User: How can a small helical binder grip a site made largely of strands and loops, where hydrophobic side chains lie among polar groups and exposed backbone?

Model: It has to cover the greasy patches while leaving buried polar groups with partners. Here the target is a DUF985 domain-containing protein from Actinomycetes, and the binder is a 67-residue minibinder. All structures and outcomes are computed predictions, with no binding measured.

User: These are the sequences.

Target: MAMSWPDASATPQEVIDRFGLEPLAIEGGWWGTIERTAAGNGIWFLMTPDGAGFSALHRLSVTETWTWLAGAPASMLLLSDASRDVTLDAARPGVVVEPGTWQGASTLGEWTLVACWCVPAFTDDCFELGARADLAARHRELAGRITELTRS

Starting binder: DESKEEFVRLMIVVLKAFFEITDEQIELLKKLFEKADEGKAEDAWFEFVREARKGEDPEEIIEKLLE

This is the structural model for those sequences.
Amino acid sequence: MAMSWPDASATPQEVIDRFGLEPLAIEGGWWGTIERTAAGNGIWFLMTPDGAGFSALHRLSVTETWTWLAGAPASMLLLSDASRDVTLDAARPGVVVEPGTWQGASTLGEWTLVACWCVPAFTDDCFELGARADLAARHRELAGRITELTRS
Amino acid sequence: DESKEEFVRLMIVVLKAFFEITDEQIELLKKLFEKADEGKAEDAWFEFVREARKGEDPEEIIEKLLE
Repeated sequence: MAMSWPDASATPQEVIDRFGLEPLAIEGGWWGTIERTAAGNGIWFLMTPDGAGFSALHRLSVTETWTWLAGAPASMLLLSDASRDVTLDAARPGVVVEPGTWQGASTLGEWTLVACWCVPAFTDDCFELGARADLAARHRELAGRITELTRS
Repeated sequence: DESKEEFVRLMIVVLKAFFEITDEQIELLKKLFEKADEGKAEDAWFEFVREARKGEDPEEIIEKLLE
């Protein structure tokens, strides 16, 4: 029957194939379209533990909601004037990220599948990739985590 | 409220991807959107996912959220 979550024992490639996911440029991970209108859009988003598989720290000028759906928990770092750690998993599946908050995430296992939804709809103009040096200077106590969630 | 409508669309898409959803259940979800206060739609969505991943029946979860 079509009523099945991705099995926790599935390989990342099996999840990629099931949802038709492609590499997400710049941010990292794998993605596929759920739906897009002018009012909002959503994607399937998959993280893996390799260097291409994490969501690099970035900020948006729109609201983005993350919802854990399957796989290992995801560790998420949110930076504004203060820092906040969020673990997304079956017990706490979601978080709403306000515009302007830096966000980055990585899986705590073999893979994590989430849905990400933007309101209003994402455009390239709303996206800013975080620079490691700038973010680490602003949040010196988190330099290690920031290094792990940036590629440059 | 456009944000509430978008959460209902997200719930429908996820339900269709992982569950056999009926037209009746879709209508219940639309009622949830109409009744939710601003900000409450995402809480209802997160609670739905939490309960569904425990194996609870989607229809029972939706009805509970409508209370």

Each candidate changes the parent sequence, meaning the best binder so far. What happens with V to E at position 14 and E to M at position 42?

Model: Predicted affinity is far lower. In the parent, V14 of the first helix rests against the target's W44, and E42 of the third helix meets target V96. The candidate has no reliable placement. Burying a charge beside tryptophan may be costly, though the two changes cannot be separated.

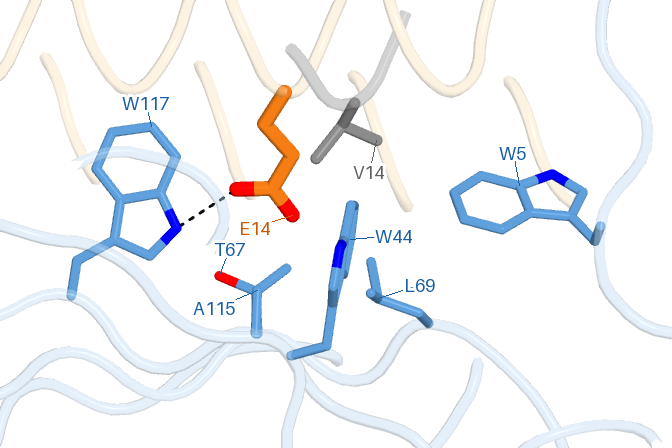
V to E at position 14 near target W44 and L69, with the old side chain gray, the new one orange and target residues blue. Throughout, dashed lines are the polar contacts of just the one model drawn; the description keeps to bonds found in a majority of the models.

User: What about F to I at both positions 18 and 46?

Model: Computed binding drops sharply, leaving no trustworthy arrangement. Binder F18 normally nestles among target W5, P6, F19, W44 and L69, while binder F46 covers target T65 and G94 through V96. Shrinking both probably weakens two hydrophobic patches at once.

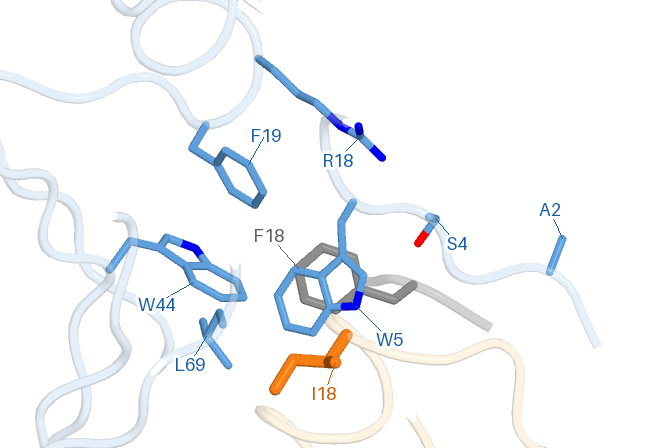
F to I at position 18, with target W5, F19 and W44.

User: And F to S at position 18 with E to Y at position 20?

Model: This is expected to be a much weaker binder, with no dependable position on the target. The binder's loop residue E20 only grazes target M1, so I suspect the small, polar serine, which would leave the hydrophobic cluster poorly covered.

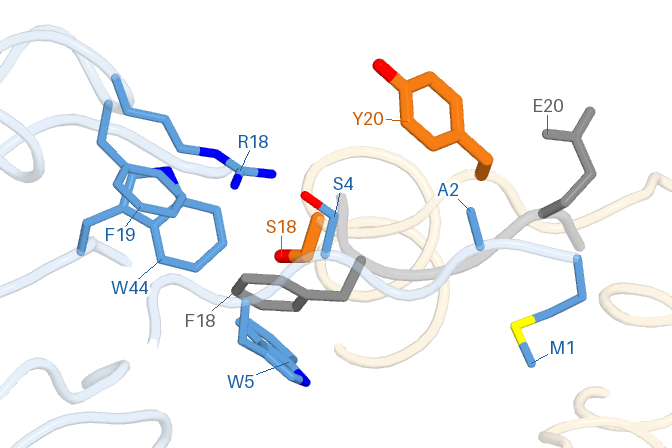
F to S at position 18 and E to Y at position 20, near target M1, W5 and W44.

User: Take E to W at position 2 and R to K at position 9.

Model: The modelled interaction gets weaker. In the first helix, tryptophan reaches target T63, T65 and V119, where glutamate hardly brushed A39. But binder R9's salt bridge to target E35 disappears, and lysine finds no lasting partner. Keeping the charge may not replace arginine's reach.

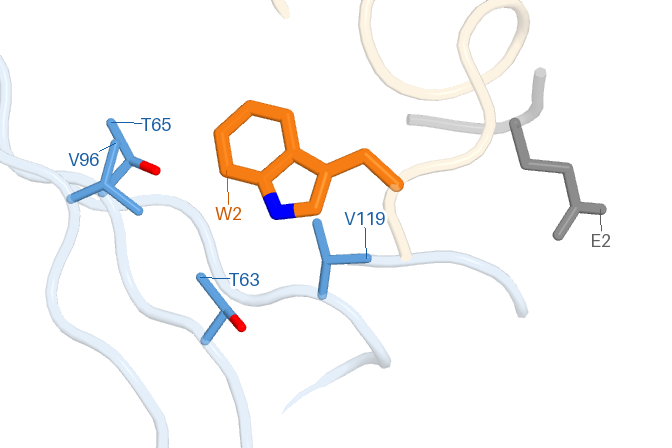
E to W at position 2 beside target T63, T65 and V119, with the old binder overlaid on the new pose.

User: How do E to G at position 20 and W to F at position 45 fare?

Model: They bring a large predicted loss, and the placement becomes uncertain. Binder W45, in the third helix, hydrogen bonds to target T67, which phenylalanine's ring cannot do. Glycine might also loosen the binder's loop.

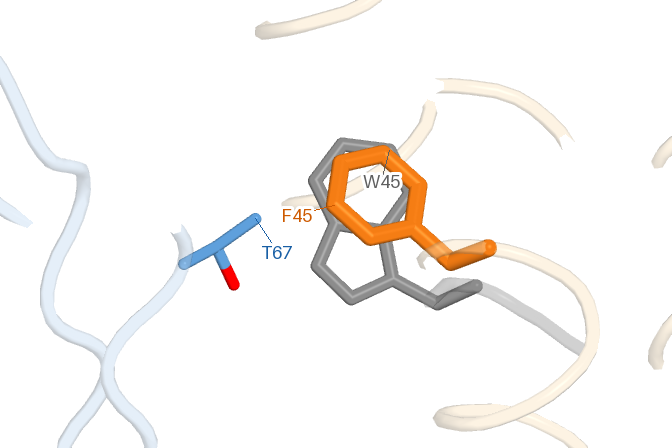
W to F at position 45, with target T67.

User: Suppose F to L at position 19 accompanies F to M at position 46.

Model: Computed binding goes down. The binder's loop residue F19 touched target M3 and W5, but leucine keeps no consistent contact. Methionine leaves the patch around target V96 for W68, A90 and P93. The binder shifts and loses its backbone hydrogen bond to target S4, suggesting that one or both rings help position it.

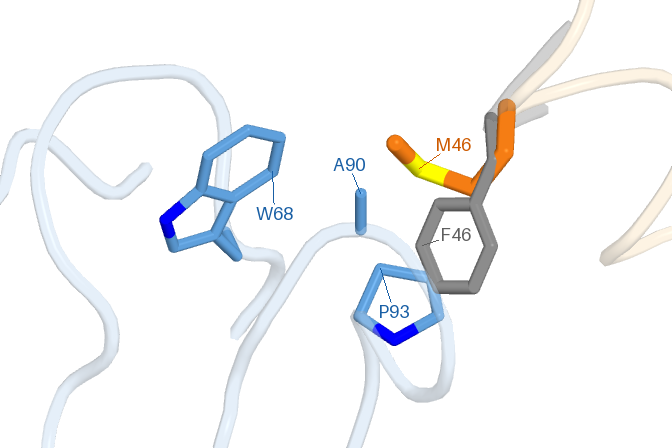
F to M at position 46 near target W68, A90 and P93, with the old binder overlaid on the new pose.

User: What of E to R at position 6 and R to I at position 9?

Model: Predicted affinity falls steeply, with no credible bound structure. Binder E6 lay against target A39 and W117. Arginine may fit poorly there, and isoleucine cannot form the salt bridge to target E35.

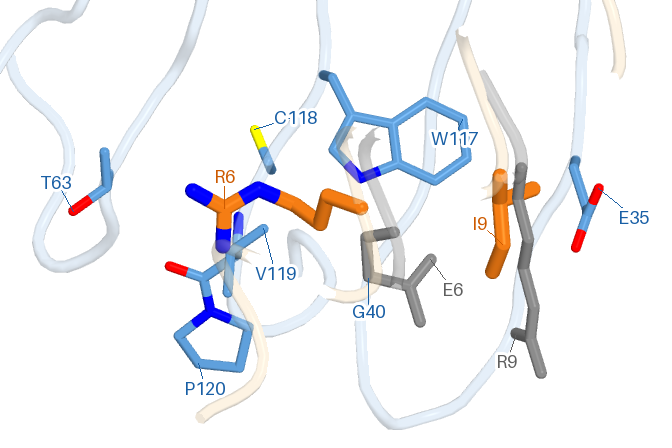
E to R at position 6 and R to I at position 9 near target E35 and W117, overlaid on the parent's pose.

User: And R to K at position 9 with F to N at position 46?

Model: The modelled interaction gets much weaker, and its geometry is unresolved. Lysine again puts the bridge to target E35 at risk, while polar asparagine is probably a poor cover for target V95 and V96.

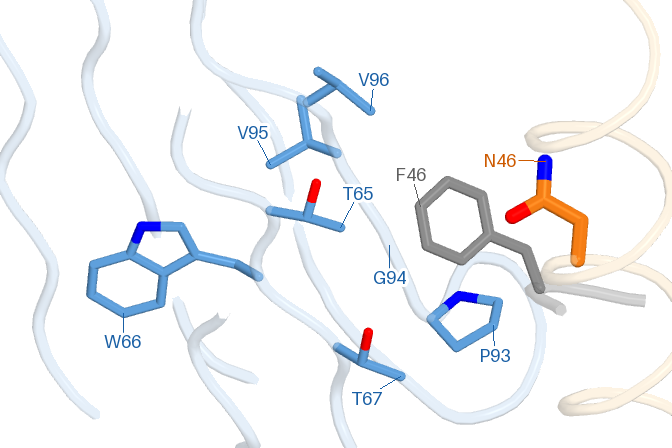
F to N at position 46 near target T65, V95 and V96, overlaid on the parent's pose.

User: Consider A to I at position 17 and R to K at position 50.

Model: Predicted affinity is about unchanged. Isoleucine, in the first helix, touches target W44 as alanine did. Lysine, in the third, stays against target A91 and P93 but lacks arginine's hydrogen bond to the A91 backbone. That bond appears dispensable, as does the backbone bond to target S4, although a new contact between binder W45 and target W117 may compensate.

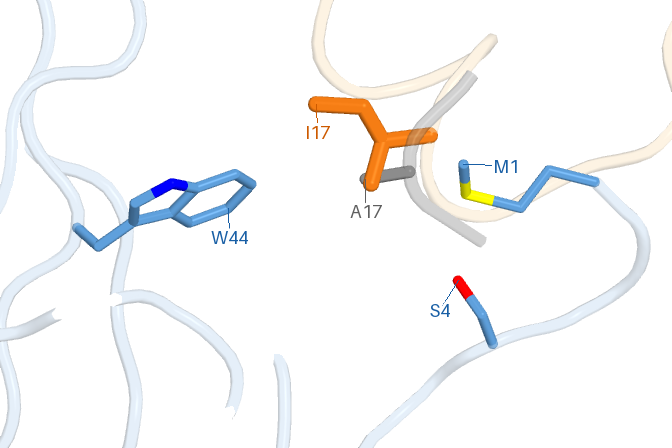
A to I at position 17, with target S4 and W44.

User: What follows from F to H at position 46 and R to H at position 53?

Model: A weaker binder is expected. Binder H46 abandons the patch around target V96 for R92 and P93. In the same helix, H53 keeps target W68 but loses arginine's contact with W5 and hydrogen bond to the L69 backbone. The binder shifts, as it did with methionine at 46, which points tentatively to that position.

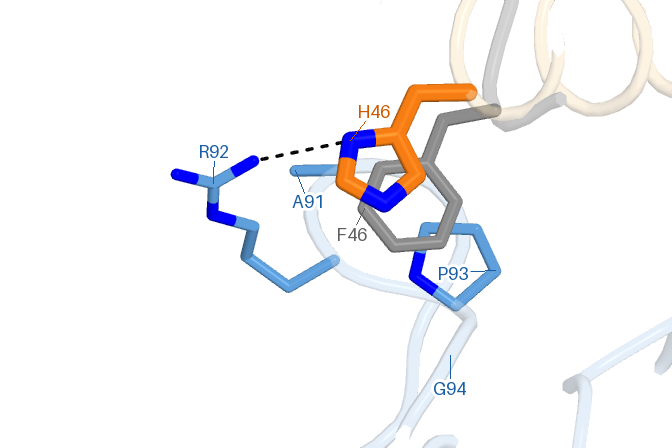
F to H at position 46 near target R92 and P93, with the old binder overlaid on the new pose.

User: How about V to L at position 13 and F to L at position 18?

Model: Computed binding holds roughly level. In the first helix, L13 keeps target I34 and adds E35. Binder L18 retains target W5 and the backbone bond to S4 but gives up the rest of the cluster. A ring at 18 therefore seems optional, at least in this pairing.

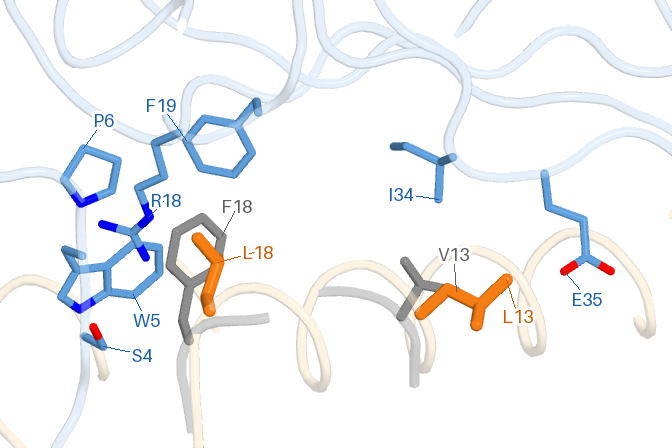
V to L at position 13 and F to L at position 18, with target W5, I34 and E35.

User: And F to H at position 18 with R to K at position 50?

Model: The predicted loss is large, and no convincing complex emerges. Lysine at 50 was tolerated in another pairing, so histidine is the likelier cause, perhaps being too polar for target F19, W44 and L69.

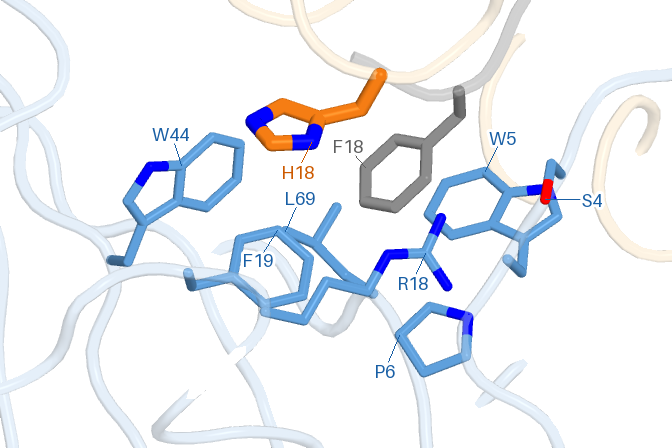
F to H at position 18, among target F19, W44 and L69.

User: What about E to L at position 6 and L to A at position 10?

Model: The modelled interaction stays much the same. Binder L6 meets target A39 and W117 as glutamate did, and A10 still reaches W117. Position 6 apparently needs no charge, and position 10 little bulk.

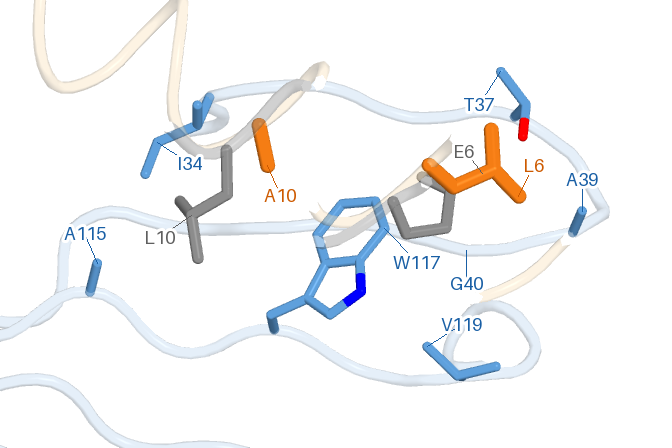
E to L at position 6 and L to A at position 10, near target A39 and W117.

User: Take E to F at position 6 and F to E at position 7.

Model: Predicted affinity is far higher, and this becomes the parent sequence. Binder F6 spreads across target T37, A39, G40 and N41, where small residues plausibly let a flat ring approach the backbone. Position 7 trades contact with target T65 for a hydrogen bond to W117 and contact with V119. Binder L10 also gains target I34 and G42. The swap seems to match each side chain to its surroundings, but the credit is shared.

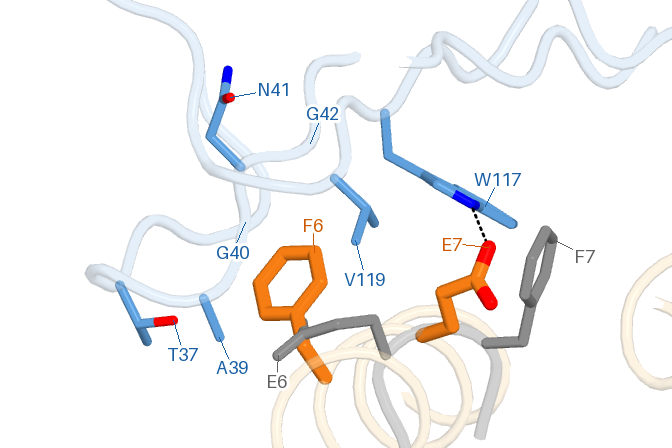
E to F at position 6 and F to E at position 7, with target A39, G40, N41 and W117.

User: On that parent, what do F to V at position 18 and R to H at position 53 do?

Model: Computed binding goes up, so both are carried forward. Valine gives up target W5 and P6 but touches M3 and W44, and its backbone hydrogen bond moves from M3 to S4. Histidine keeps the bond to the target's L69 backbone, stays against W68, and adds M3 and A90. Smaller side chains may let the target's N-terminal loop settle closer. Histidine at 53 also featured in a predicted loss, so context seems to matter.

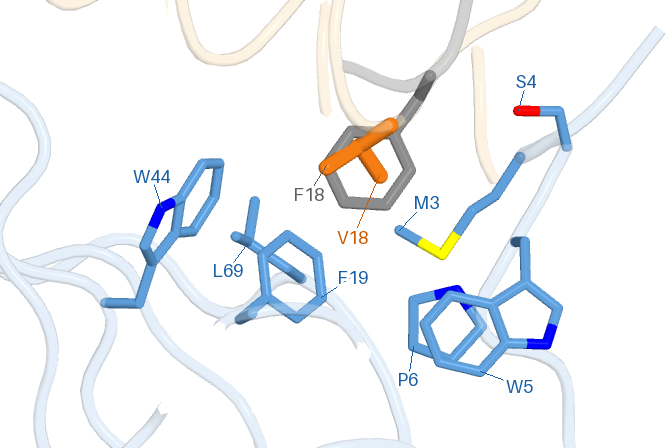
F to V at position 18, with target M3, S4 and W44.

User: And E to K at position 2 with E to D at position 56?

Model: No clear change in affinity is predicted, and the parent stays. Binder K2, like glutamate, only skims target A39. In a binder loop, D56 turns a glancing contact with target M1 into a backbone hydrogen bond, which may count for little at a flexible chain end.

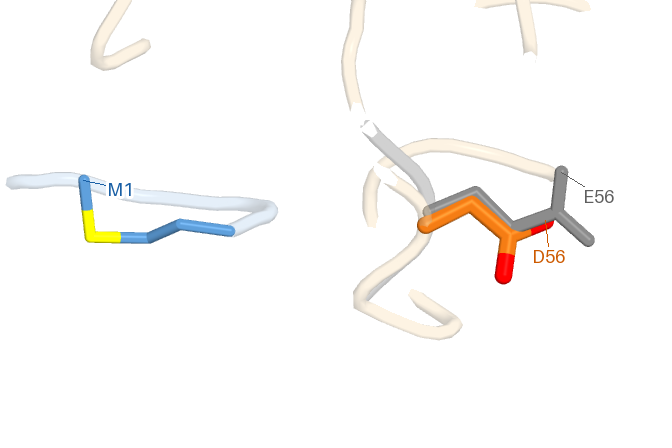
E to D at position 56, with target M1.

User: What comes of S to E at position 3 and L to V at position 10?

Model: This is expected to be a stronger binder, and it becomes the parent. Binder E3 rests on target V119, which serine scarcely reached. Valine keeps target I34 and W117 while releasing G42, and binder F6 and E7 now both press against W117. Less bulk at 10 may let the first helix sit more snugly.

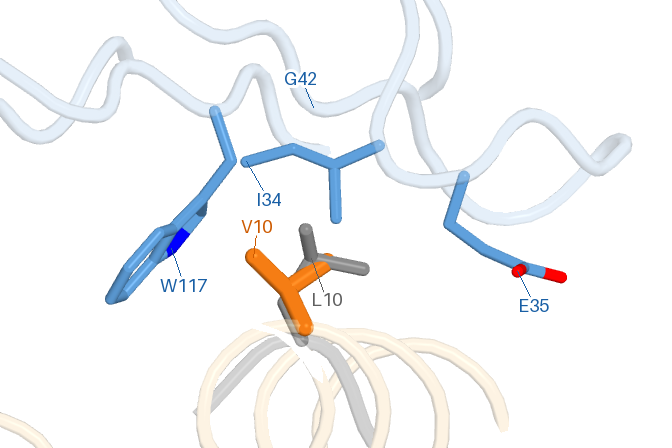
L to V at position 10, with target I34, G42 and W117.

User: How about F to Y at position 6 and V to L at position 18?

Model: The modelled interaction gets weaker, so neither is kept. Tyrosine hydrogen bonds to the target backbone at E35, N41 and G42 but loses W117. Leucine exchanges target M3 for W5 and L69. These contacts do not clearly explain the loss, though the new bonds may not repay the cost of stripping water from a hydroxyl.

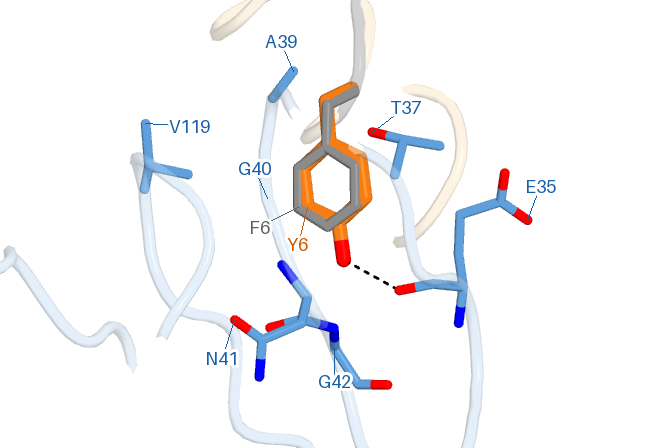
F to Y at position 6, with target E35, N41 and G42.

User: Which design comes out best overall?

Model: The one with E3, F6, E7, V10, V18 and H53, whose predicted affinity is far higher than the starting binder's and whose interface is confidently modelled.

Its sequence is: DEEKEFEVRVMIVVLKAVFEITDEQIELLKKLFEKADEGKAEDAWFEFVREAHKGEDPEEIIEKLLE

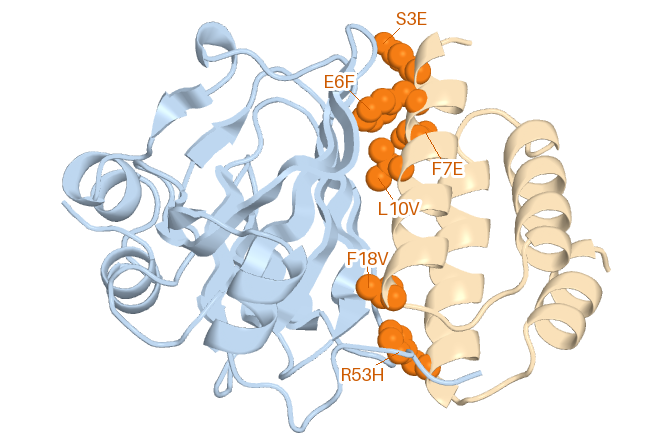
The whole final complex, with the target pale blue, the binder pale orange and side chains that differ from the start as orange spheres.

User: So what does this target want from a binder?

Model: The predictions favor a first helix with phenylalanine at 6 over the target's A39 to N41 stretch, glutamate at 7 bonding to target W117, and arginine at 9 pairing with target E35. Compact hydrophobic residues at 10, 13, 14, 17 and 18 cover target I34, W117 and W44. In the third helix, they favor tryptophan at 45 for target T67, phenylalanine at 46 over target G94 and V96, and histidine at 53 by target W68 and L69, alongside valine at 18.

They disfavor charge at 14, polar side chains at 18, and replacing binder R9, W45 or F46. Extra hydrogen bonds alone do not assure a predicted gain. Because all changes came in pairs, each preference for a single position remains an inference.